Student: The target is an HTH merR-type domain-containing protein from a Verrucomicrobiota bacterium.

Target sequence: MLAFRVATDLAISDVARVFGLRTSAIRYYERIGILPPPVRKNGQRRYEKSVLFQLAVMQRARESGFTLDEIRELFFGFRSATRPPKRWHALSERKIAELRIRMKRLKLMETLLKQMQDCRCNALEECGEKLLSGSSRKRIHTRLD

Starting minibinder: NDDDREAEIARRRERAKDGIVLLMEADRRGELTPDVAREILRRGGATTDAFDEAFADGSTDPEEIRRVVDQIFVDKIFNLWLQ

Folding the sequences together gives this model.
Amino acid sequence: MLAFRVATDLAISDVARVFGLRTSAIRYYERIGILPPPVRKNGQRRYEKSVLFQLAVMQRARESGFTLDEIRELFFGFRSATRPPKRWHALSERKIAELRIRMKRLKLMETLLKQMQDCRCNALEECGEKLLSGSSRKRIHTRLD
Amino acid sequence: NDDDREAEIARRRERAKDGIVLLMEADRRGELTPDVAREILRRGGATTDAFDEAFADGSTDPEEIRRVVDQIFVDKIFNLWLQ
Repeated sequence: MLAFRVATDLAISDVARVFGLRTSAIRYYERIGILPPPVRKNGQRRYEKSVLFQLAVMQRARESGFTLDEIRELFFGFRSATRPPKRWHALSERKIAELRIRMKRLKLMETLLKQMQDCRCNALEECGEKLLSGSSRKRIHTRLD
Repeated sequence: NDDDREAEIARRRERAKDGIVLLMEADRRGELTPDVAREILRRGGATTDAFDEAFADGSTDPEEIRRVVDQIFVDKIFNLWLQ
């Protein structure tokens, strides 16, 4: 049975440990406006539990390919908006389109590597000629968004 | 209605944040065992499935328990944000 009290504020080291971050990263996020300024008690930063939400969203969004500016846009609209889903939908639509382009490029890379694996050439030039002559003449799309 | 749904999502977010704080306190007290971790997960509104899978080998290392449960709650908070 668990009889612990839930603390109302957190030290910077407590927050950093939850997310596997250095305390310098927490201070950086404070400086650039992703985190609110903390209260100081006896010269020490104290963070409200709400910081756990902001950092959880930030960390997973970063891992998914969002930039810090995109994350700040989400937090800004989320905190003050009466309709945060609309801002989220607009950002997510843009990001999905970007992901589709990246997926095409990754699929092309996979295809080229598989074709090169089937090549029994002794020189890269010879393999390149076979890939170009044996495949359709479709243009490789290189645009990134 | 939409107000009731948003209130429920907010309650679930707060509950998950409380889970992280409870985990932190249990770790500080040297009381972080698998049974305590499962209780914390349940109180934070998470299932124990991912935890049980990760510790199926019987490990009881408090550092690994802390790391895994932290990640379960971080994932839960993120998923609640997506709703």

Tutor: All the structures and binding outcomes here are computed predictions, not measurements.

Student: With I20M and F78E together, does the binder hold the target more tightly or more loosely?

Tutor: Far more loosely, by prediction. Originally, I20 in the binder's first helix rests against target V18 and L52, and F78 in its fourth helix lies along target R60. The candidate cannot be placed reliably on the target. Reshaping a hydrophobic contact or replacing a ring with a charge could each be costly, and their effects cannot be separated. The starting design remains the template.

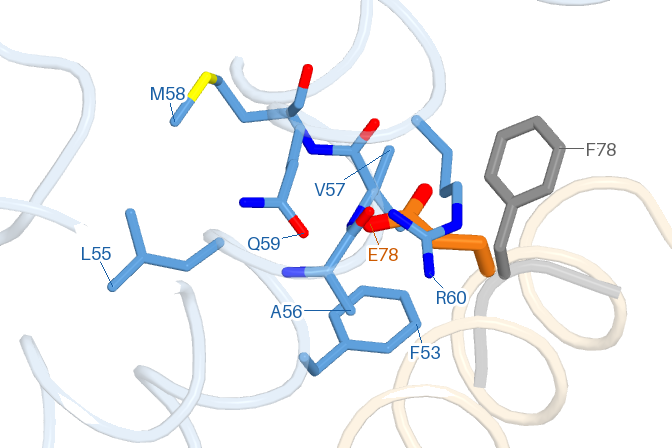
F78E overlaid on the earlier design's pose near target A56, V57 and R60, with the old side chain gray, the new one orange and target residues blue. The close-ups each come from a single predicted structure, whose polar contacts are dashed; only those that persist from model to model count as bonds in the text.

Student: True or false: E31I outperforms the template.

Tutor: True, it is predicted to bind better. This position, in the loop after the first helix, touches target F4 before and after, while binder A26 loses contact with that ring. Isoleucine plausibly makes a better neighbor for phenylalanine than charged glutamate does. This candidate becomes the template.

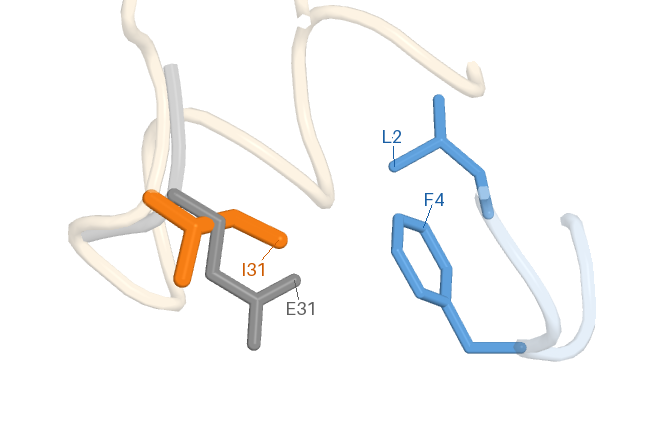
E31I beside target L2 and F4.

Student: What's the verdict on D27L?

Tutor: Unfavorable, with much weaker predicted binding. D27, late in the first helix, forms a salt bridge with target R17. Leucine cannot pair with that charge, which may matter in this template, but with no dependable model of the complex the cause is uncertain.

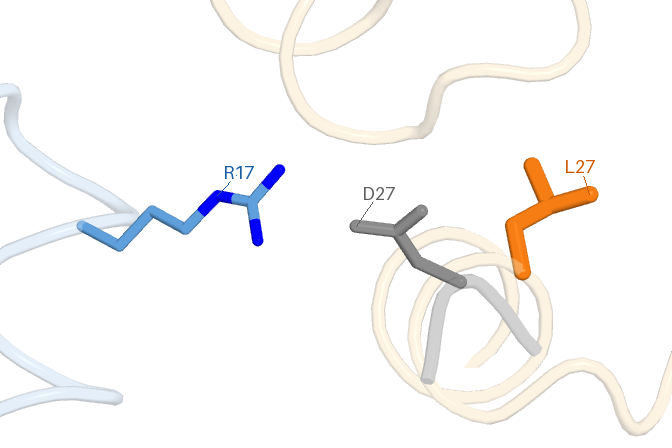
D27L overlaid on the earlier design's pose beside target R17.

Student: How does binding shift, if at all, with E39L?

Tutor: It shifts downward in the prediction. E39 in the second helix leans against target L2, whereas leucine finds no lasting partner. A more hydrophobic side chain apparently offers little if it fails to reach the target.

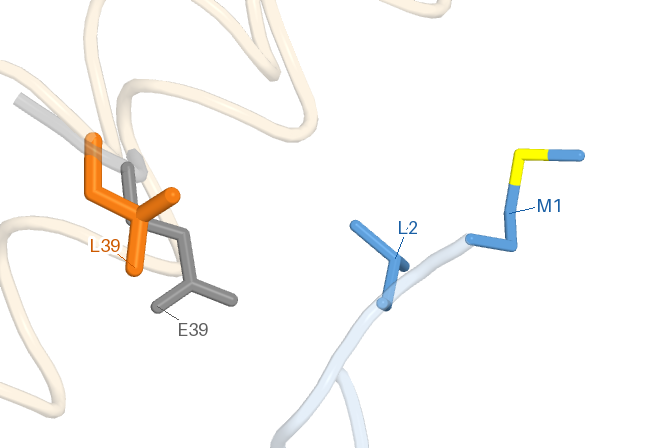
E39L near target M1 and L2.

Student: Is V74Y going to bind worse?

Tutor: Yes, it is expected to be far worse. V74 in the fourth helix nestles among target F19, A56 and R60. The tyrosine candidate has no convincing bound arrangement, suggesting that the site is too cramped for a large ring.

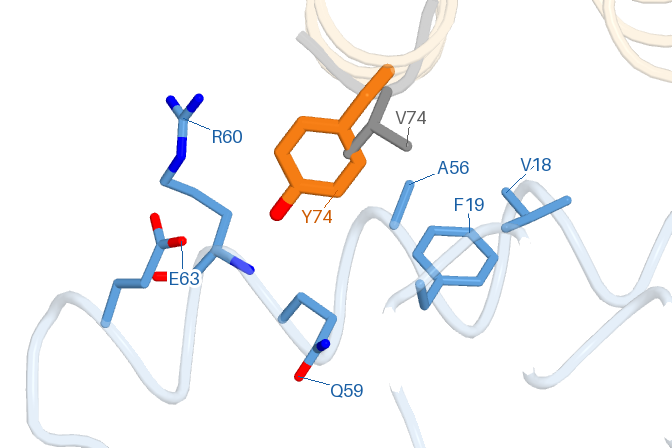
V74Y with target F19, A56 and R60.

Student: Does R43L bind more tightly or more loosely than the template?

Tutor: Neither; it is predicted to bind about as well. R43 in the second helix touches target L2 and hydrogen-bonds to its backbone. Leucine only grazes L2, so that hydrogen bond seems dispensable. The template keeps R43.

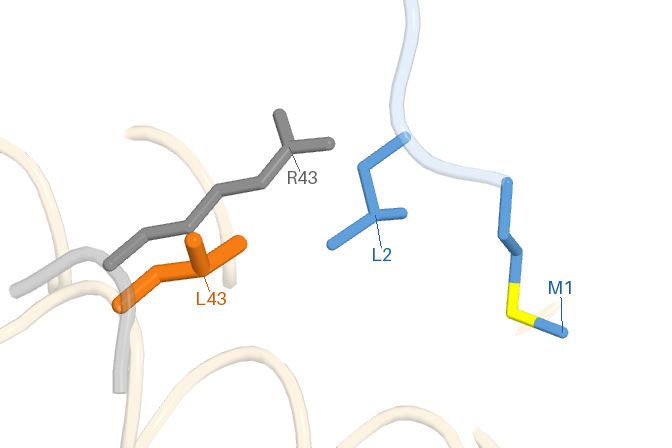
R43L near target M1 and L2.

Student: True or false: K17M beats the template.

Tutor: True, its computed binding is stronger. In the first helix, K17 lies against target K49 and L52. Methionine keeps those neighbors and also reaches S50 and F53. The likely benefit is a flexible, nonpolar chain that suits this patch and removes a positive charge beside target K49. Elsewhere, binder E6 gains contact with target T82, while binder V21 and L22 lose contact with target A7 and V6, respectively. K17M joins E31I in the template.

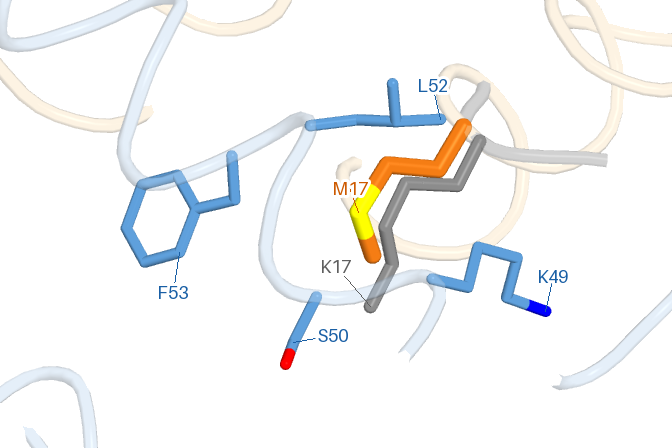
K17M among target K49, S50, L52 and F53.

Student: What's the verdict on D70L?

Tutor: Indifferent, with no real change predicted. D70 in the fourth helix touches target V18, and leucine adds F19. However, binder V74 loses F19, and binder Q71 loses its hydrogen bond to target R60. Gains and losses may cancel, and the template stands.

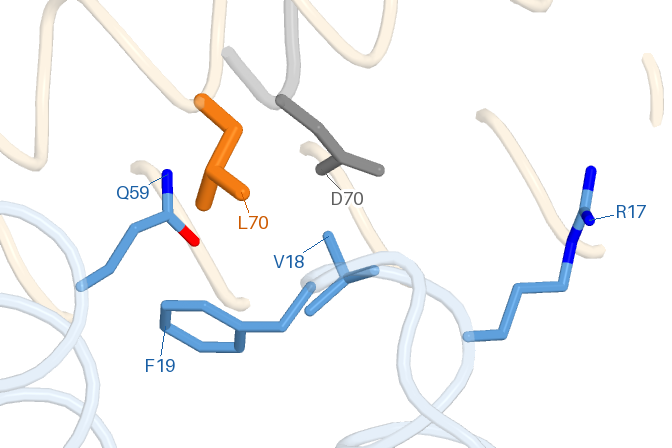
D70L with target V18, F19 and Q59.

Student: Which way does binding move with D18W?

Tutor: Sharply downward, according to the prediction. D18 in the first helix makes a salt bridge with target K49. Tryptophan removes the charge and adds considerable bulk, and either could explain why no trustworthy complex emerges.

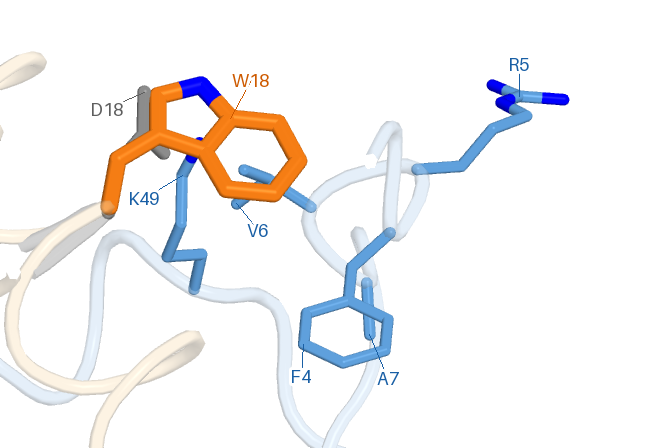
D18W overlaid on the earlier design's pose near target V6 and K49.

Student: Will E6A with W81Y bind worse?

Tutor: No, about equally in the model. E6, early in the first helix, touches target T82 and hydrogen-bonds to the backbone of R83; alanine does neither. W81 in the fourth helix sits among target F53, V57, L74 and F78. Tyrosine retains F53 and V57 and exchanges the others for F75. Another aromatic ring seems acceptable here, at least in this pairing. Neither substitution is kept.

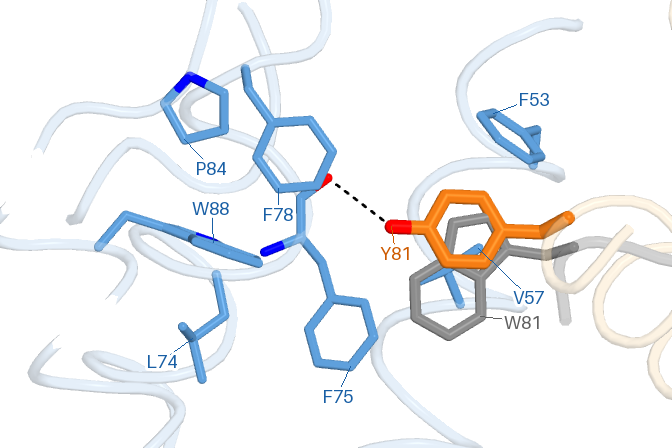
W81Y with target F53, V57, L74, F75 and F78.

Student: Does E6R with V74Y tighten or loosen binding?

Tutor: It loosens predicted binding greatly. Arginine loses the contacts that E6 makes with target T82 and R83. Y74 touches target F19 and hydrogen-bonds to the backbone of V18, but gives up A56 and R60. The binder's D27 also loses its salt bridge to target R17. Since V74Y does badly alone, it is the likelier culprit, perhaps pushing the surrounding interface out of place.

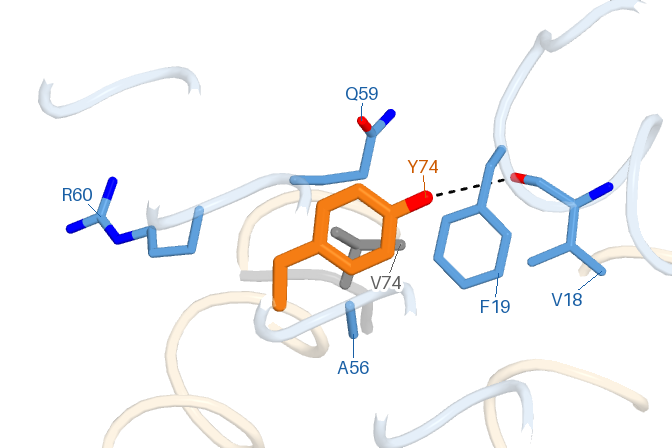
V74Y with target V18, F19, A56 and R60.

Student: True or false: D2L outperforms the template.

Tutor: False, the two are predicted to tie. D2, at the start of the first helix, forms a salt bridge with target R83, while leucine has no consistent contact. This peripheral charge pair appears to contribute little, and the template is unchanged.

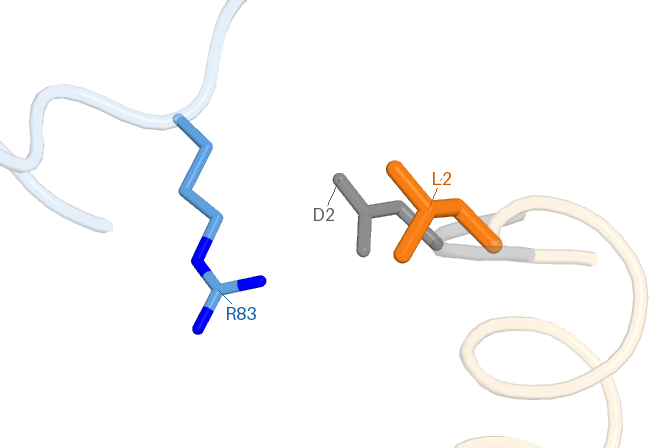
D2L near target R83.

Student: What's the verdict on D27L with D70Q?

Tutor: Favorable, with stronger predicted binding. L27 gives up the salt bridge to target R17, but lies against R17 and V18 and hydrogen-bonds to R17 through its own backbone. Position 70 moves from target V18 to F19, and its glutamine hydrogen-bonds to Q59. Binder R66 also loses its close approach to target R17, possibly easing repulsion between their positive charges.

D27L alone does badly on an earlier template, so its effect evidently depends on its surroundings. Both K17M and D70Q are now present, and the gain cannot be assigned to a single substitution. The pair enters the template.

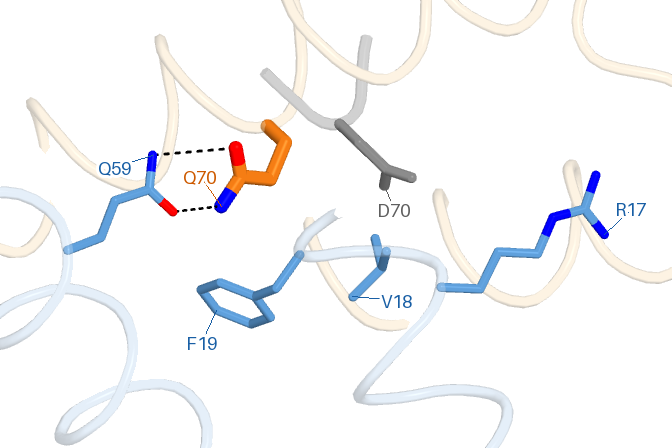
D70Q with target V18, F19 and Q59.

Student: Does binding shift with E25D?

Tutor: It doesn't shift appreciably in the prediction. In this template, E25 in the first helix has no stable partner, and the shorter aspartate just brushes target F4. Binder R29 gains a hydrogen bond to the backbone of target A3, and binder I40 meets F4, without evident benefit. E25 stays.

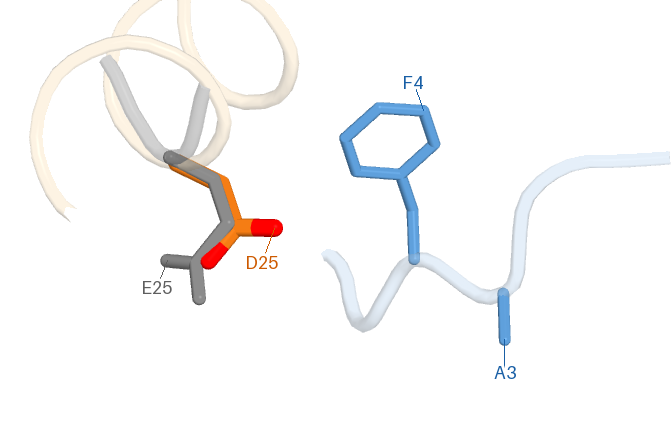
E25D near target A3 and F4.

Student: Is I20N going to bind worse?

Tutor: Yes, the computed loss is large. I20 in the first helix fits against target V18, F19 and L52, while asparagine merely skims V18 and L52. A polar amide probably fills this hydrophobic patch poorly and is costly to bury.

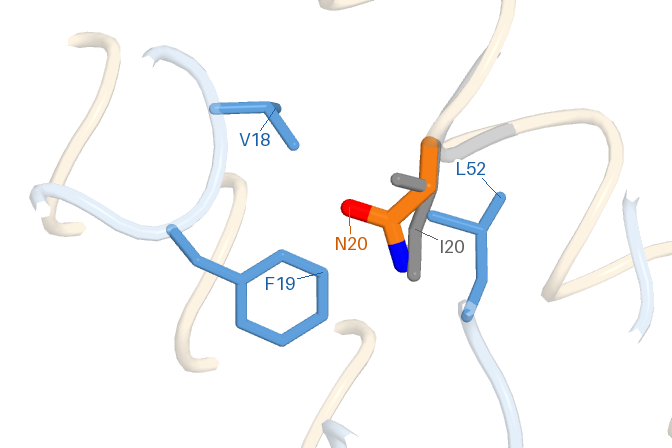
I20N with target V18, F19 and L52.

Student: Is binding tighter or looser with F78Y and W81I?

Tutor: Much looser, as modelled. In the template's fourth helix, F78 meets target V57, R60 and W88, and W81 meets target F53, V57, L74 and P84. The candidate has no reliable bound position. Adding a hydroxyl at 78 or losing the ring at 81 might disrupt this cluster, but neither is tested alone.

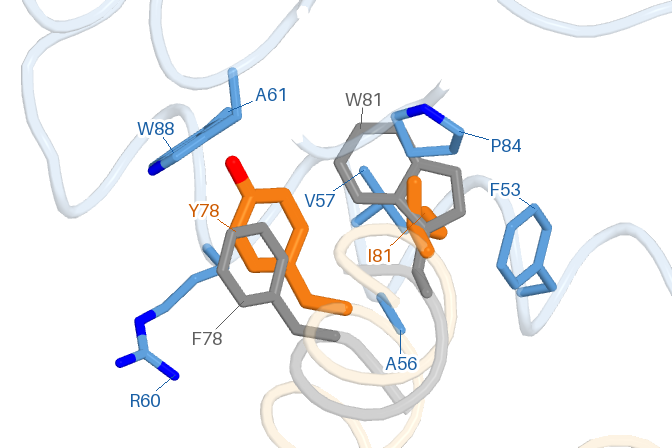
F78Y and W81I overlaid on the earlier design's pose near target F53, V57, R60 and W88.

Student: True or false: Q70W with L82F beats the template.

Tutor: False, it is predicted to underperform badly. W70 stays beside target F19 and Q59 but lacks glutamine's hydrogen bond. Near the binder's end, L82 touches target P84 and W88, whereas phenylalanine retains only W88. Binder Q71 and V74 also lose target Q59, and binder F78 loses target W88. Either larger ring may be displacing its neighbors.

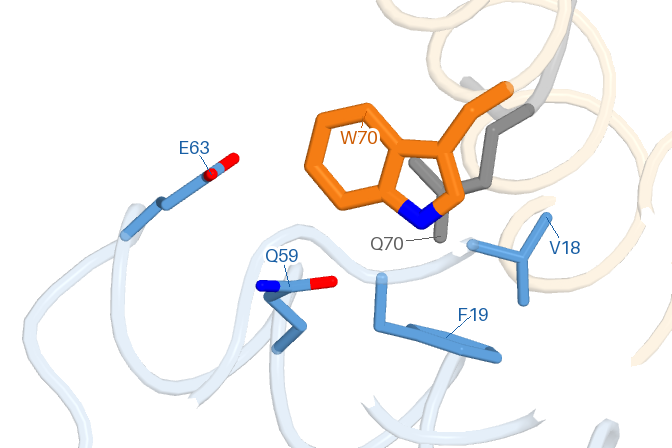
Q70W with target F19, Q59 and E63.

Student: What's the verdict on R13K with L82A?

Tutor: Unfavorable, as predicted binding is weaker. Position 13 in the first helix touches target F53 with either side chain. Alanine at 82 loses leucine's fit against target P84 and W88, only glancing off P85 and W88. That lost packing is a plausible cause, though R13K may contribute. Binder M17 also loses target L52, and binder D75 approaches the like-charged target E63.

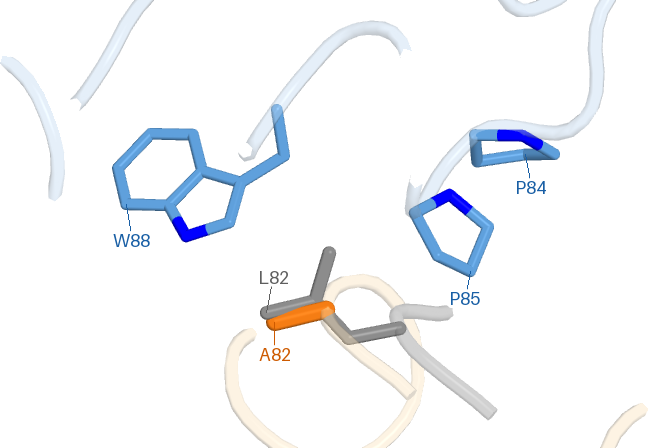
L82A with target P84, P85 and W88.

Student: Which design is best overall?

Tutor: The template carrying K17M, D27L, E31I and D70Q. It is predicted to bind far better than the starting design, with a confidently modelled interface.

Final sequence: NDDDREAEIARRRERAMDGIVLLMEALRRGILTPDVAREILRRGGATTDAFDEAFADGSTDPEEIRRVVQQIFVDKIFNLWLQ

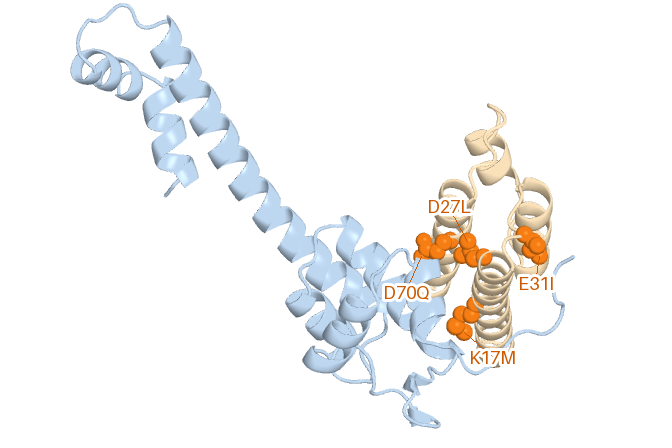
The final complex, with the target pale blue, the binder pale orange and side chains that differ from the start as orange spheres.

Student: What does this target want from a binder?

Tutor: The predictions favor a hydrophobic interface carried mainly by the binder's first and fourth helices. In the first, they favor methionine at 17 against target L52 and F53, and isoleucine at 20 against target V18, F19 and L52. Binder V21 and M24 extend that surface. In the fourth, they favor compact valine at 74 beside target A56, phenylalanine at 78, an aromatic ring at 81 near target F53 and V57, and leucine at 82 against target P84 and W88. The evidence for 78, 81 and 82 comes only from paired substitutions.

Around that core, they favor aspartate at 18 for target K49, glutamate at 39 beside target L2, and leucine at 27 together with a glutamine at 70 that reaches target Q59. Isoleucine at 31 is also favored, though its contact with target F4 does not persist in the final model. Binder positions 2, 25 and 43 look more forgiving.

The predictions argue against bulky rings at 18 or 74, a polar side chain at 20, enlarging 70 and 82 together, and assuming that leucine at 27 helps regardless of the residues around it.